# Designing a minibinder against a RelE/ParE family toxin

An arginine projects from a strand of the target, and an aspartate, a glutamate and a threonine of the starting binder gather around it. The target is a type II toxin-antitoxin system RelE/ParE family toxin from Paenibacillaceae, and the binder is an 87-residue minibinder. All structures and outcomes here are computed predictions, and none has been measured experimentally.

Target sequence: MSSESYIQPFIEQMIRNYRVDIRFKQGVLTEDLADYPKGDLKLILKAILKRFKTNSNPHDTVPGWVLHGDLKGAYKIRLLDEGIRIVYRIAEERADVTIVEIYAVGPRKNEMAYQIAKNRKDW

Starting binder: QLSNEEIQDLLETLIEPAWLQYKKYFPGDKEIGELFEKLGESNSYEKIDKEYFKNQLKLLKEIAKLIKNKKLEKKLKKVEKEVEKLQ

Here is the predicted structure of the unmutated complex.
């Protein structure tokens, strides 16, 4: 079962239920997520959902999860047990939907998730 | 002995309950809000060394005192002991 069988329904759920359009930068689906087992993939999607399932201010987050330096303007989500980090950005806030771009999913170890995101930075 | 990344994970895990307590019981408090702002602005994912952690601990210990969270103060002292082991 490919990761896309989970991804497209997840994207549709996020729009329908929470008015958040989750978009994945080039490389995230084909490189970052490609080698994760199905269980970890589901945990990654759950973490994204948990972050946005409330309709509060999308910029209002725990201060330790705001990124700075070369990744200023981005945020992180932590999966501590799995050693995974998700780097995302709030790309646009429309009246009907917030567009969130996932820039990287990767290991915490050796700052890998952050290095991947830096290589994809376009803002 | 904990790595710098593990110490950062512990510290960041302690920020969340302090932030939630602030939002629930001290919304709009300027002094506490400014400390959280400084804490977030000083956050980094690179060059997280002993001096970085000392600064983060200083800010978070002051927050813990202002929100009167003795449990958090105790947990921060444990993290501080791990930080003191760093080069």
């Amino acid at each position: 079962m490919s990761s896309e069988s989970y991804i497209q329904p997840f994207i549709e759920q996020m729009i329908r239920n929470y008015r958040v359009d989750i978009r994945f930068k080039q490389g995230v689906l084909t490189e970052d997520l490609a080698d994760y087992p199905k269980g970890d993939l589901k945990l990654i999607l759950k973490a994204i959902l948990k972050r946005f399932k409330t309709n509060s201010n999308p910029h209002d987050t725990v201060p330790g999860w705001v990124l700075h330096g070369d990744l200023k303007g981005a945020y992180k989500i932590r999966l501590l047990d799995e050693g995974i980090r998700i780097v995302y950005r709030i790309a646009e806030e429309r009246a009907d939907v917030t567009i969130v771009e996932i820039y990287a999913v990767g290991p915490r170890k050796n700052e890998m998730a952050y290095q991947i995101a830096k290589n994809r930075k376009d803002w | 002995q904990l790595s710098n990344e593990e110490i950062q994970d512990l510290l960041e895990t302690l920020i969340e309950p302090a932030w939630l307590q602030y939002k629930k019981y001290f919304p709009g408090d300027k002094e506490i809000g400014e400390l959280f702002e400084k804490l977030g602005e000083s956050n980094s994912y690179e060059k997280i060394d002993k001096e970085y952690f000392k600064n983060q601990l200083k800010l978070l210990k002051e927050i813990a005192k202002l929100i009167k969270n003795k449990k958090l103060e105790k947990k921060l002292k444990k993290v501080e002991k791990e930080v003191e082991k760093l080069q």

Each candidate is made from, and compared with, the best design so far, called the reference. Edits always refer to the binder and are carried forward only when a candidate becomes the reference.

## The first helix and the loop after the second

What follows from E16M/E46Q? The modelled interface deteriorates sharply. In the reference, binder Glu16 on the first helix lies against target Val62 and Trp65, while the binder's loop residue Glu46 forms a salt bridge with target Lys118. With both charges removed, the binder cannot be placed reliably, and neither edit can be singled out.

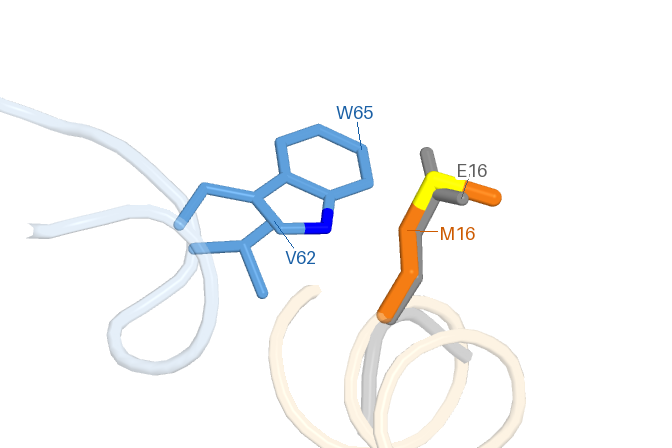
E16M beside target Val62 and Trp65, with the old side chain gray, the new one orange and target residues blue. The close-ups each come from a single predicted structure, whose polar contacts are dashed; the discussion ignores those that don't recur across predictions.

How does E16D/Y45W fare? It is strongly disfavored by the calculation, and no dependable arrangement emerges. Aspartate shortens the side chain that reached target Val62 and Trp65. Tryptophan enlarges the binder's loop residue Tyr45, which nestled against target Leu71, Tyr114 and Lys118. Either change in size could spoil the fit.

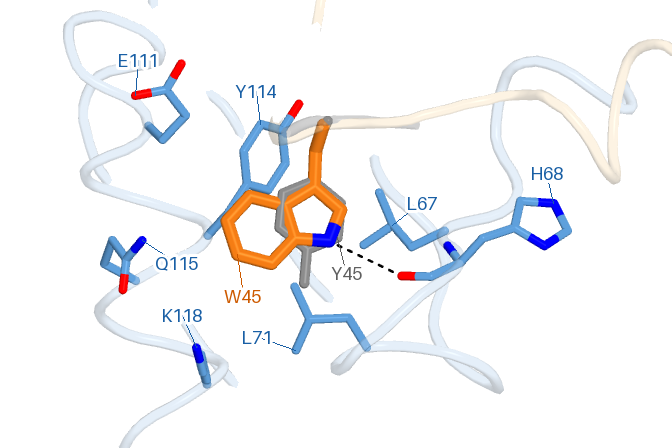
Y45W among target residues including Leu71, Tyr114 and Lys118.

What do E5T/E16L do to the first helix? Together they are predicted to impair binding. Binder Leu16 keeps the contacts with target Val62 and Trp65. Binder Thr5 rests on target Arg108 but lacks the hydrogen bond that Glu5 made to the target's Asn110 backbone. That loss is a plausible cause, though the leucine may contribute.

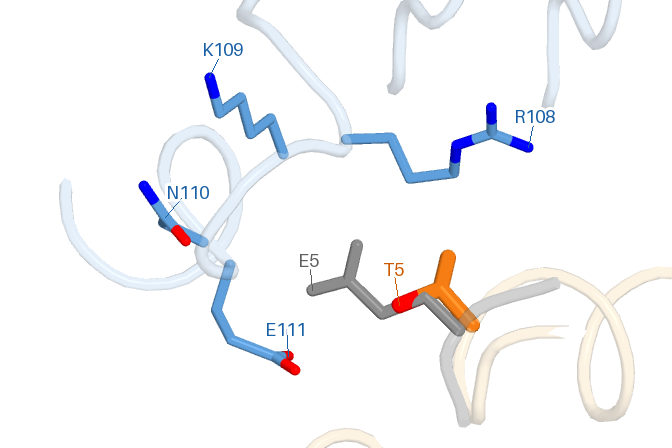
E5T near target Arg108 and Asn110.

What if E5H/I15F puts rings on this helix? The candidate is less likely to bind, by the model. Binder His5 hydrogen-bonds to target Arg108 instead of Asn110, and Phe15 meets target Gly64 where isoleucine met Val62. The binder's Asn43 also loses its bond to the target's Val66 backbone. The new contacts apparently do not repay the old.

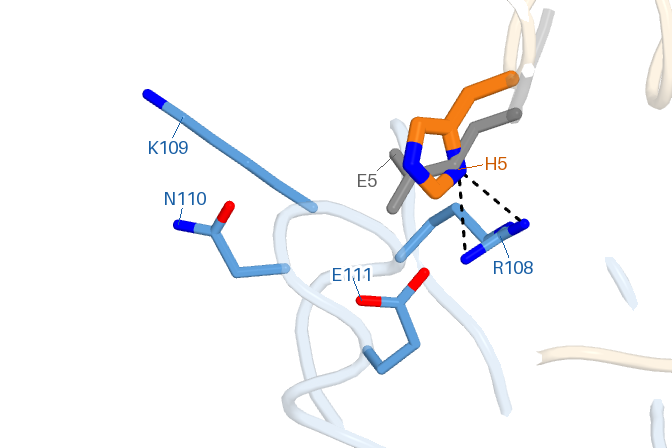
E5H beside the target loop from Arg108 to Glu111.

How does the calculation treat E6Y/N43D? The pair is predicted to be very harmful. Binder Glu6 on the first helix has no lasting target contact, but the loop residue Asn43 hydrogen-bonds to the backbone of target Gly64 and Val66. Aspartate lacks asparagine's hydrogen-bond donor, which may matter here, although the candidate's placement is too uncertain to tell.

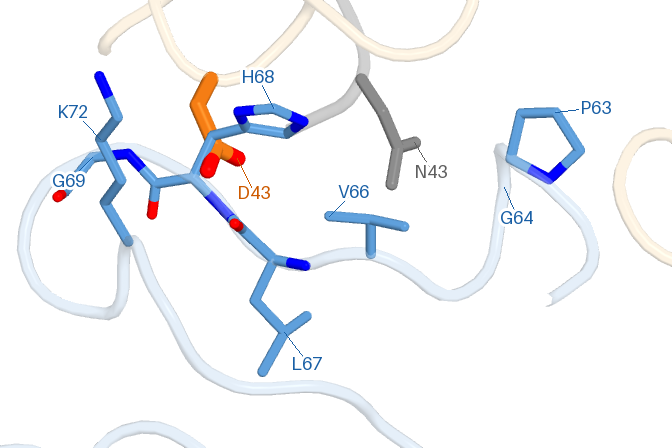
N43D laid onto the reference pose, near target Gly64 and Val66.

What comes of E12R/Y45P? Binding is predicted to be severely impaired, with no trustworthy pose. Binder Glu12 on the first helix formed salt bridges with target Lys76 and Arg78, which an arginine would be expected to repel. Proline at binder position 45 removes the ring that lay against target Leu71 and Tyr114, and it constrains the loop. Either edit could suffice.

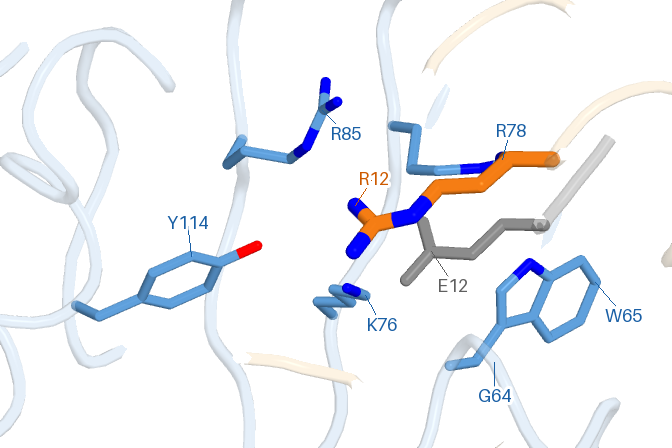
E12R with target Lys76, Arg78 and Arg85 nearby.

## Around the target's Pro63 loop

Where does E5Q/W19Y lead? The modelled interface deteriorates. Binder Trp19 on the first helix covers target Thr61, Val62 and Pro63, and tyrosine keeps these partners while adding a hydrogen bond to target Asp60. However, binder Gln5 leans on target Arg108 without bonding to Asn110, and binder Asn43 releases target Val66. These lost backbone bonds may outweigh the gain.

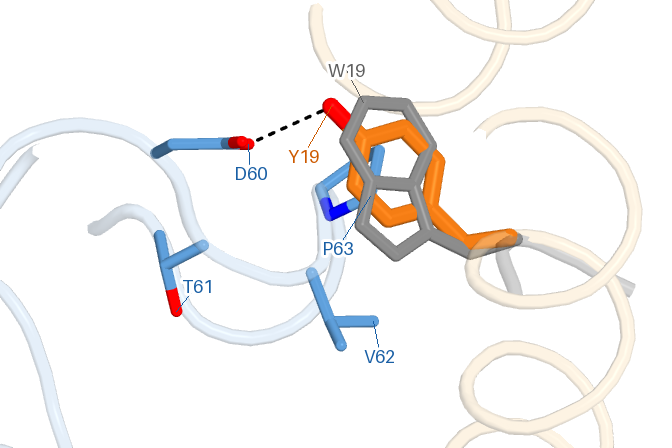
W19Y against target Asp60, Thr61, Val62 and Pro63.

And what about W19D/E41R? The calculation disfavors it. Binder Asp19 reaches only target Pro63, giving up Thr61 and Val62, while position 41 on the binder's second helix merely grazes target His68 before and after. Losing the broad indole surface is the likelier explanation.

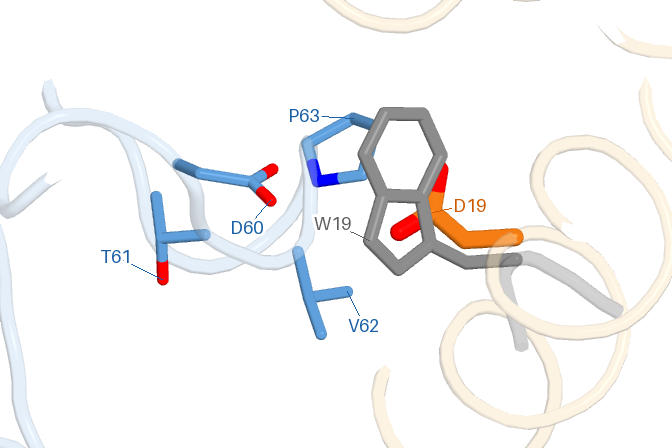
W19D beside the target stretch from Asp60 to Pro63.

What is the effect of F36M/I48L? It is predicted to improve binding, and this candidate becomes the reference. On the binder's second helix, Met36 only brushes target Pro63, where phenylalanine sat firmly, and Leu48 in the following loop gains a faint contact with target Arg108. Binder Trp19 now extends to target Asp60, while binder Asn43 loses its bond to Val66. These mixed changes do not clearly explain the gain or assign it to either edit.

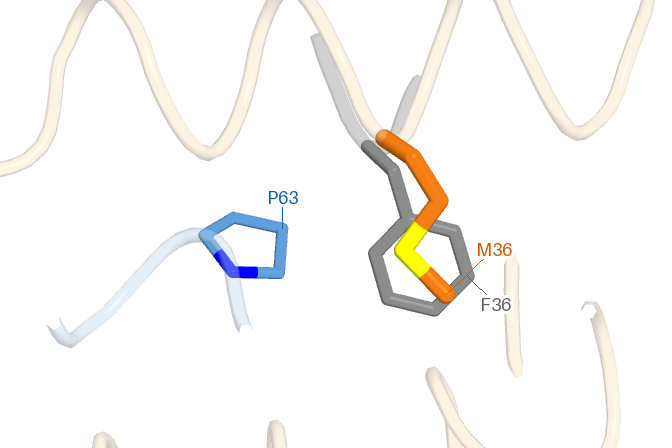
F36M next to target Pro63.

What does D29N/G40A bring? It is predicted to be harmless but no real help, so the reference stands. Binder loop position 29 has no steady target contact in either form. On the second helix, Ala40 keeps glycine's backbone hydrogen bond to target His68 and adds packing against Pro63 and Val66. Binder Met36 and Leu39 settle onto target Pro63, and binder Asn43 regains its Val66 bond. Extra contacts evidently need not improve the prediction.

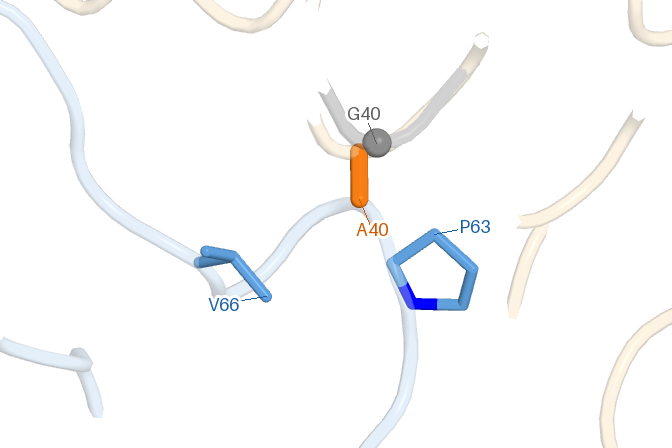
G40A facing target Pro63 and Val66.

## The target's Arg108 to Lys118 segment

How does the first helix respond to E5D/T13F? The modelled interface deteriorates greatly. The shorter binder Asp5 only skims target Arg108, Lys109 and Asn110, losing the backbone bond despite keeping the charge. Binder Phe13 lies on target Leu80 but has no hydroxyl to replace threonine's hydrogen bond to Arg78. Binder Asn43 also loses its bond to target Gly64, so several polar losses may add up.

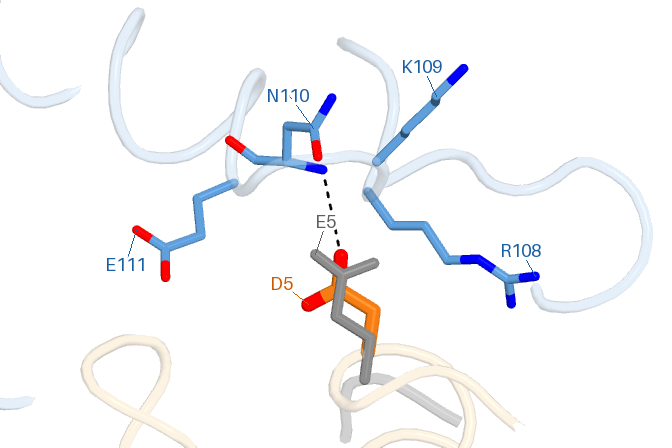
E5D alongside target Arg108, Lys109 and Asn110.

What happens with G40S/Y45I? The pair is predicted to be harmful. Binder Ser40 retains the bond to target His68 and touches Pro63, and binder Asn43 recovers its Val66 bond. Binder Ile45, however, holds only target Tyr114, leaving Leu71 and Lys118, which suggests that it cannot span the patch as tyrosine does. Binder Glu46 simply trades one acidic target neighbor, Glu111, for another, Asp70.

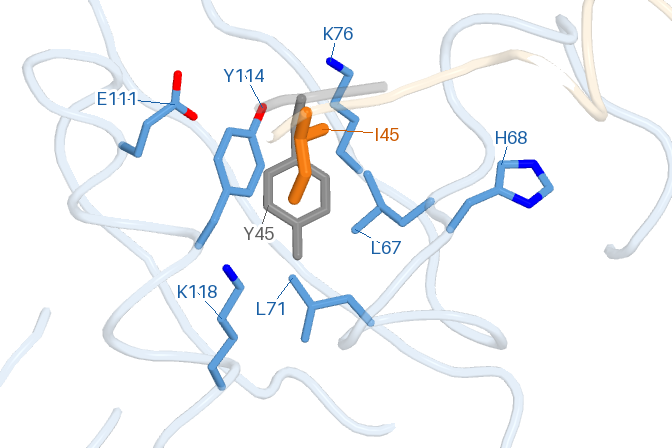
Y45I amid target residues including Leu71, Tyr114 and Lys118.

How does E5Q/E41D compare? By the model it is far less likely to bind, and its position on the target is unresolved. Binder Glu5 had rested on target Arg108 and bonded to Asn110, whereas binder Glu41 hardly met target His68. Removing the charge beside the arginine is a reasonable suspect, but aspartate could also weaken the second helix.

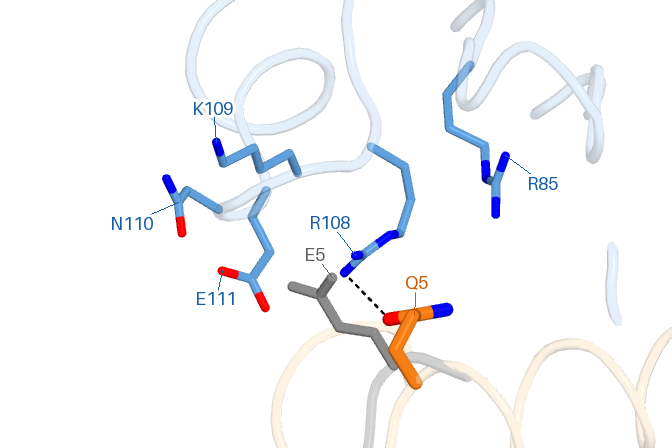
E5Q near target Arg85, Arg108 and Asn110.

## The Pro63 loop and the basic strands

What results from I15R/G40Y? The calculation heavily disfavors it and finds no convincing pose. Binder Ile15 lay against target Val62 and Pro63, a nonpolar surface poorly suited to arginine's charge. Binder Gly40 approached closely enough for its backbone to bond to target His68, so a tyrosine there may lack room.

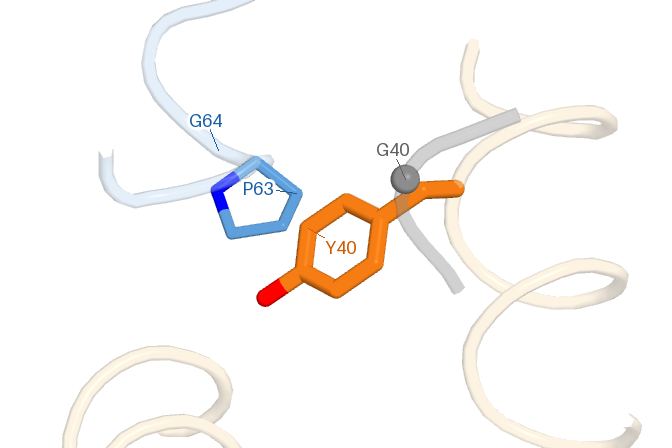
G40Y by target Pro63 and Gly64.

What if both aromatic residues change in W19Y/Y45G? This is predicted to impair binding severely. Binder Trp19 spanned target Asp60 through Pro63, and binder Tyr45 covered target Leu71, Tyr114 and Lys118. No reliable complex shows the new contacts. The earlier candidate with W19Y suffered less, which points tentatively to the loss of Tyr45, although the reference was different then.

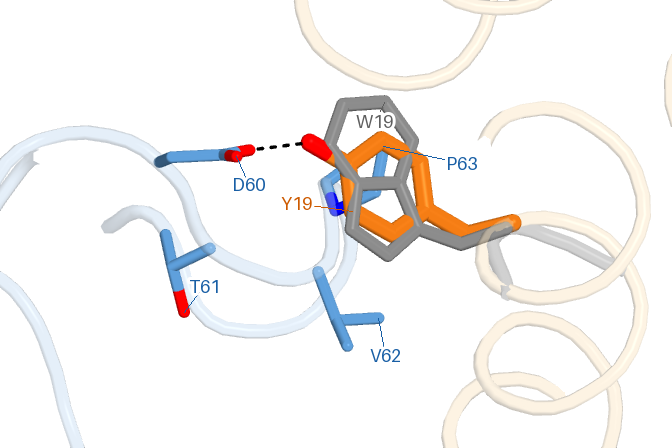
W19Y with target residues Asp60 through Pro63.

How is D9E/K23N judged? These first-helix edits are predicted to be very harmful. Binder Asp9 touched target Leu80, paired with Arg85 and made a backbone hydrogen bond with Arg78. Glu9 loses that bond but adds salt bridges to target Arg78 and Arg108, and binder Glu12 gains one to Arg85. Meanwhile, binder Asn23 gives up lysine's salt bridge to target Asp60, and binder Asn43 loses its bond to target Gly64. The losses seem to count for more than the added charge pairs.

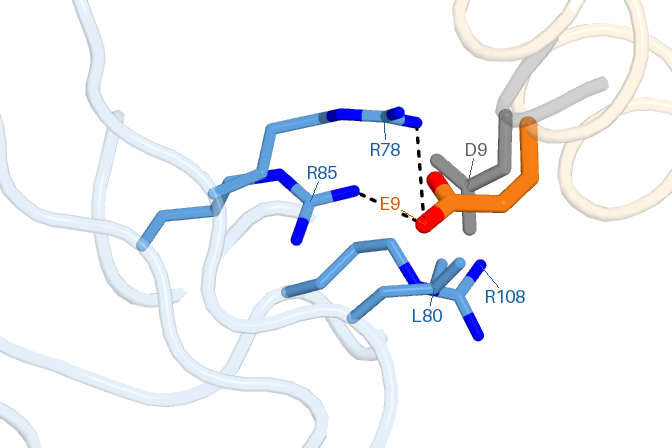
D9E among target Arg78, Leu80, Arg85 and Arg108.

What does P17K/G40A do? The modelled interface improves, and the candidate becomes the reference. Binder Ala40 again fits against target Pro63 and Val66 while keeping the His68 bond. Binder Met36 closes onto Pro63, Asn43 regains its bond to target Val66, and Glu5 forms a salt bridge with target Arg108, though Ile15 leaves target Val62. Binder position 17 has no stable target contact before or after. Since G40A brought no gain alongside D29N, replacing proline may help by regularizing the first helix, but P17K is never tested alone.

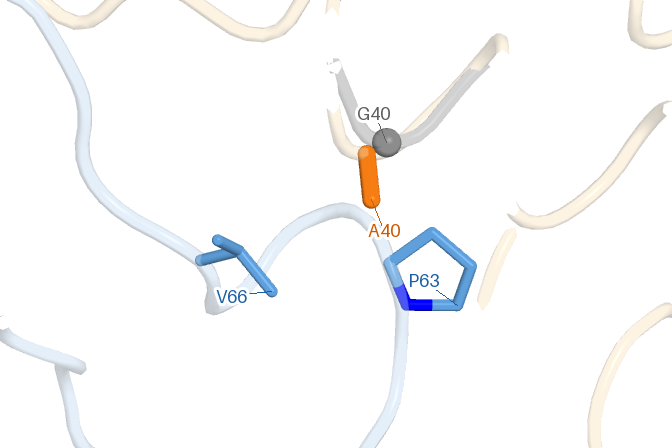
G40A shown with target Pro63 and Val66.

## The whole interface

The best design overall carries P17K/F36M/G40A/I48L. By the model it is far more likely to bind than the starting design, and its interface is predicted with confidence.

Final binder: QLSNEEIQDLLETLIEKAWLQYKKYFPGDKEIGELMEKLAESNSYEKLDKEYFKNQLKLLKEIAKLIKNKKLEKKLKKVEKEVEKLQ

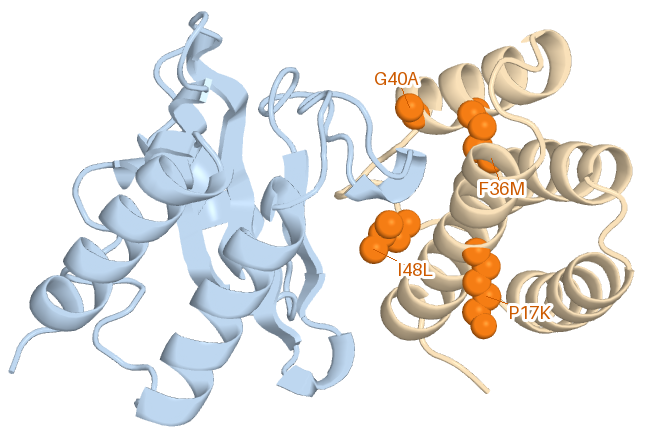
The final complex, with the target pale blue, the binder pale orange and side chains that differ from the start as orange spheres.

Because edits come in pairs, the preferences of single positions are inferred. Along the binder's first helix, the predictions favor acidic side chains of the original lengths: Glu5 for target Arg108 and the Asn110 backbone, Asp9 for target Arg85, and Glu12 for target Lys76 and Arg78. Binder Thr13 adds a hydrogen bond to that same Arg78, and binder Lys23 pairs with target Asp60.

Around the target's Pro63 loop, they favor packing from binder Ile15, Glu16 and a broad Trp19, with a flexible Met36 and a small Ala40 on the second helix. In the binder's following loop, they favor the Asn43 amide for the target backbone and the Tyr45 ring for target Leu71, Tyr114 and Lys118.

The calculation disfavors candidates that replace binder Glu5, Glu16 or Tyr45, shrink Trp19, reverse the charge at position 12, make position 43 acidic or put bulk at position 40. Overall, it favors close, modest packing that leaves the existing hydrogen bonds and salt bridges in place.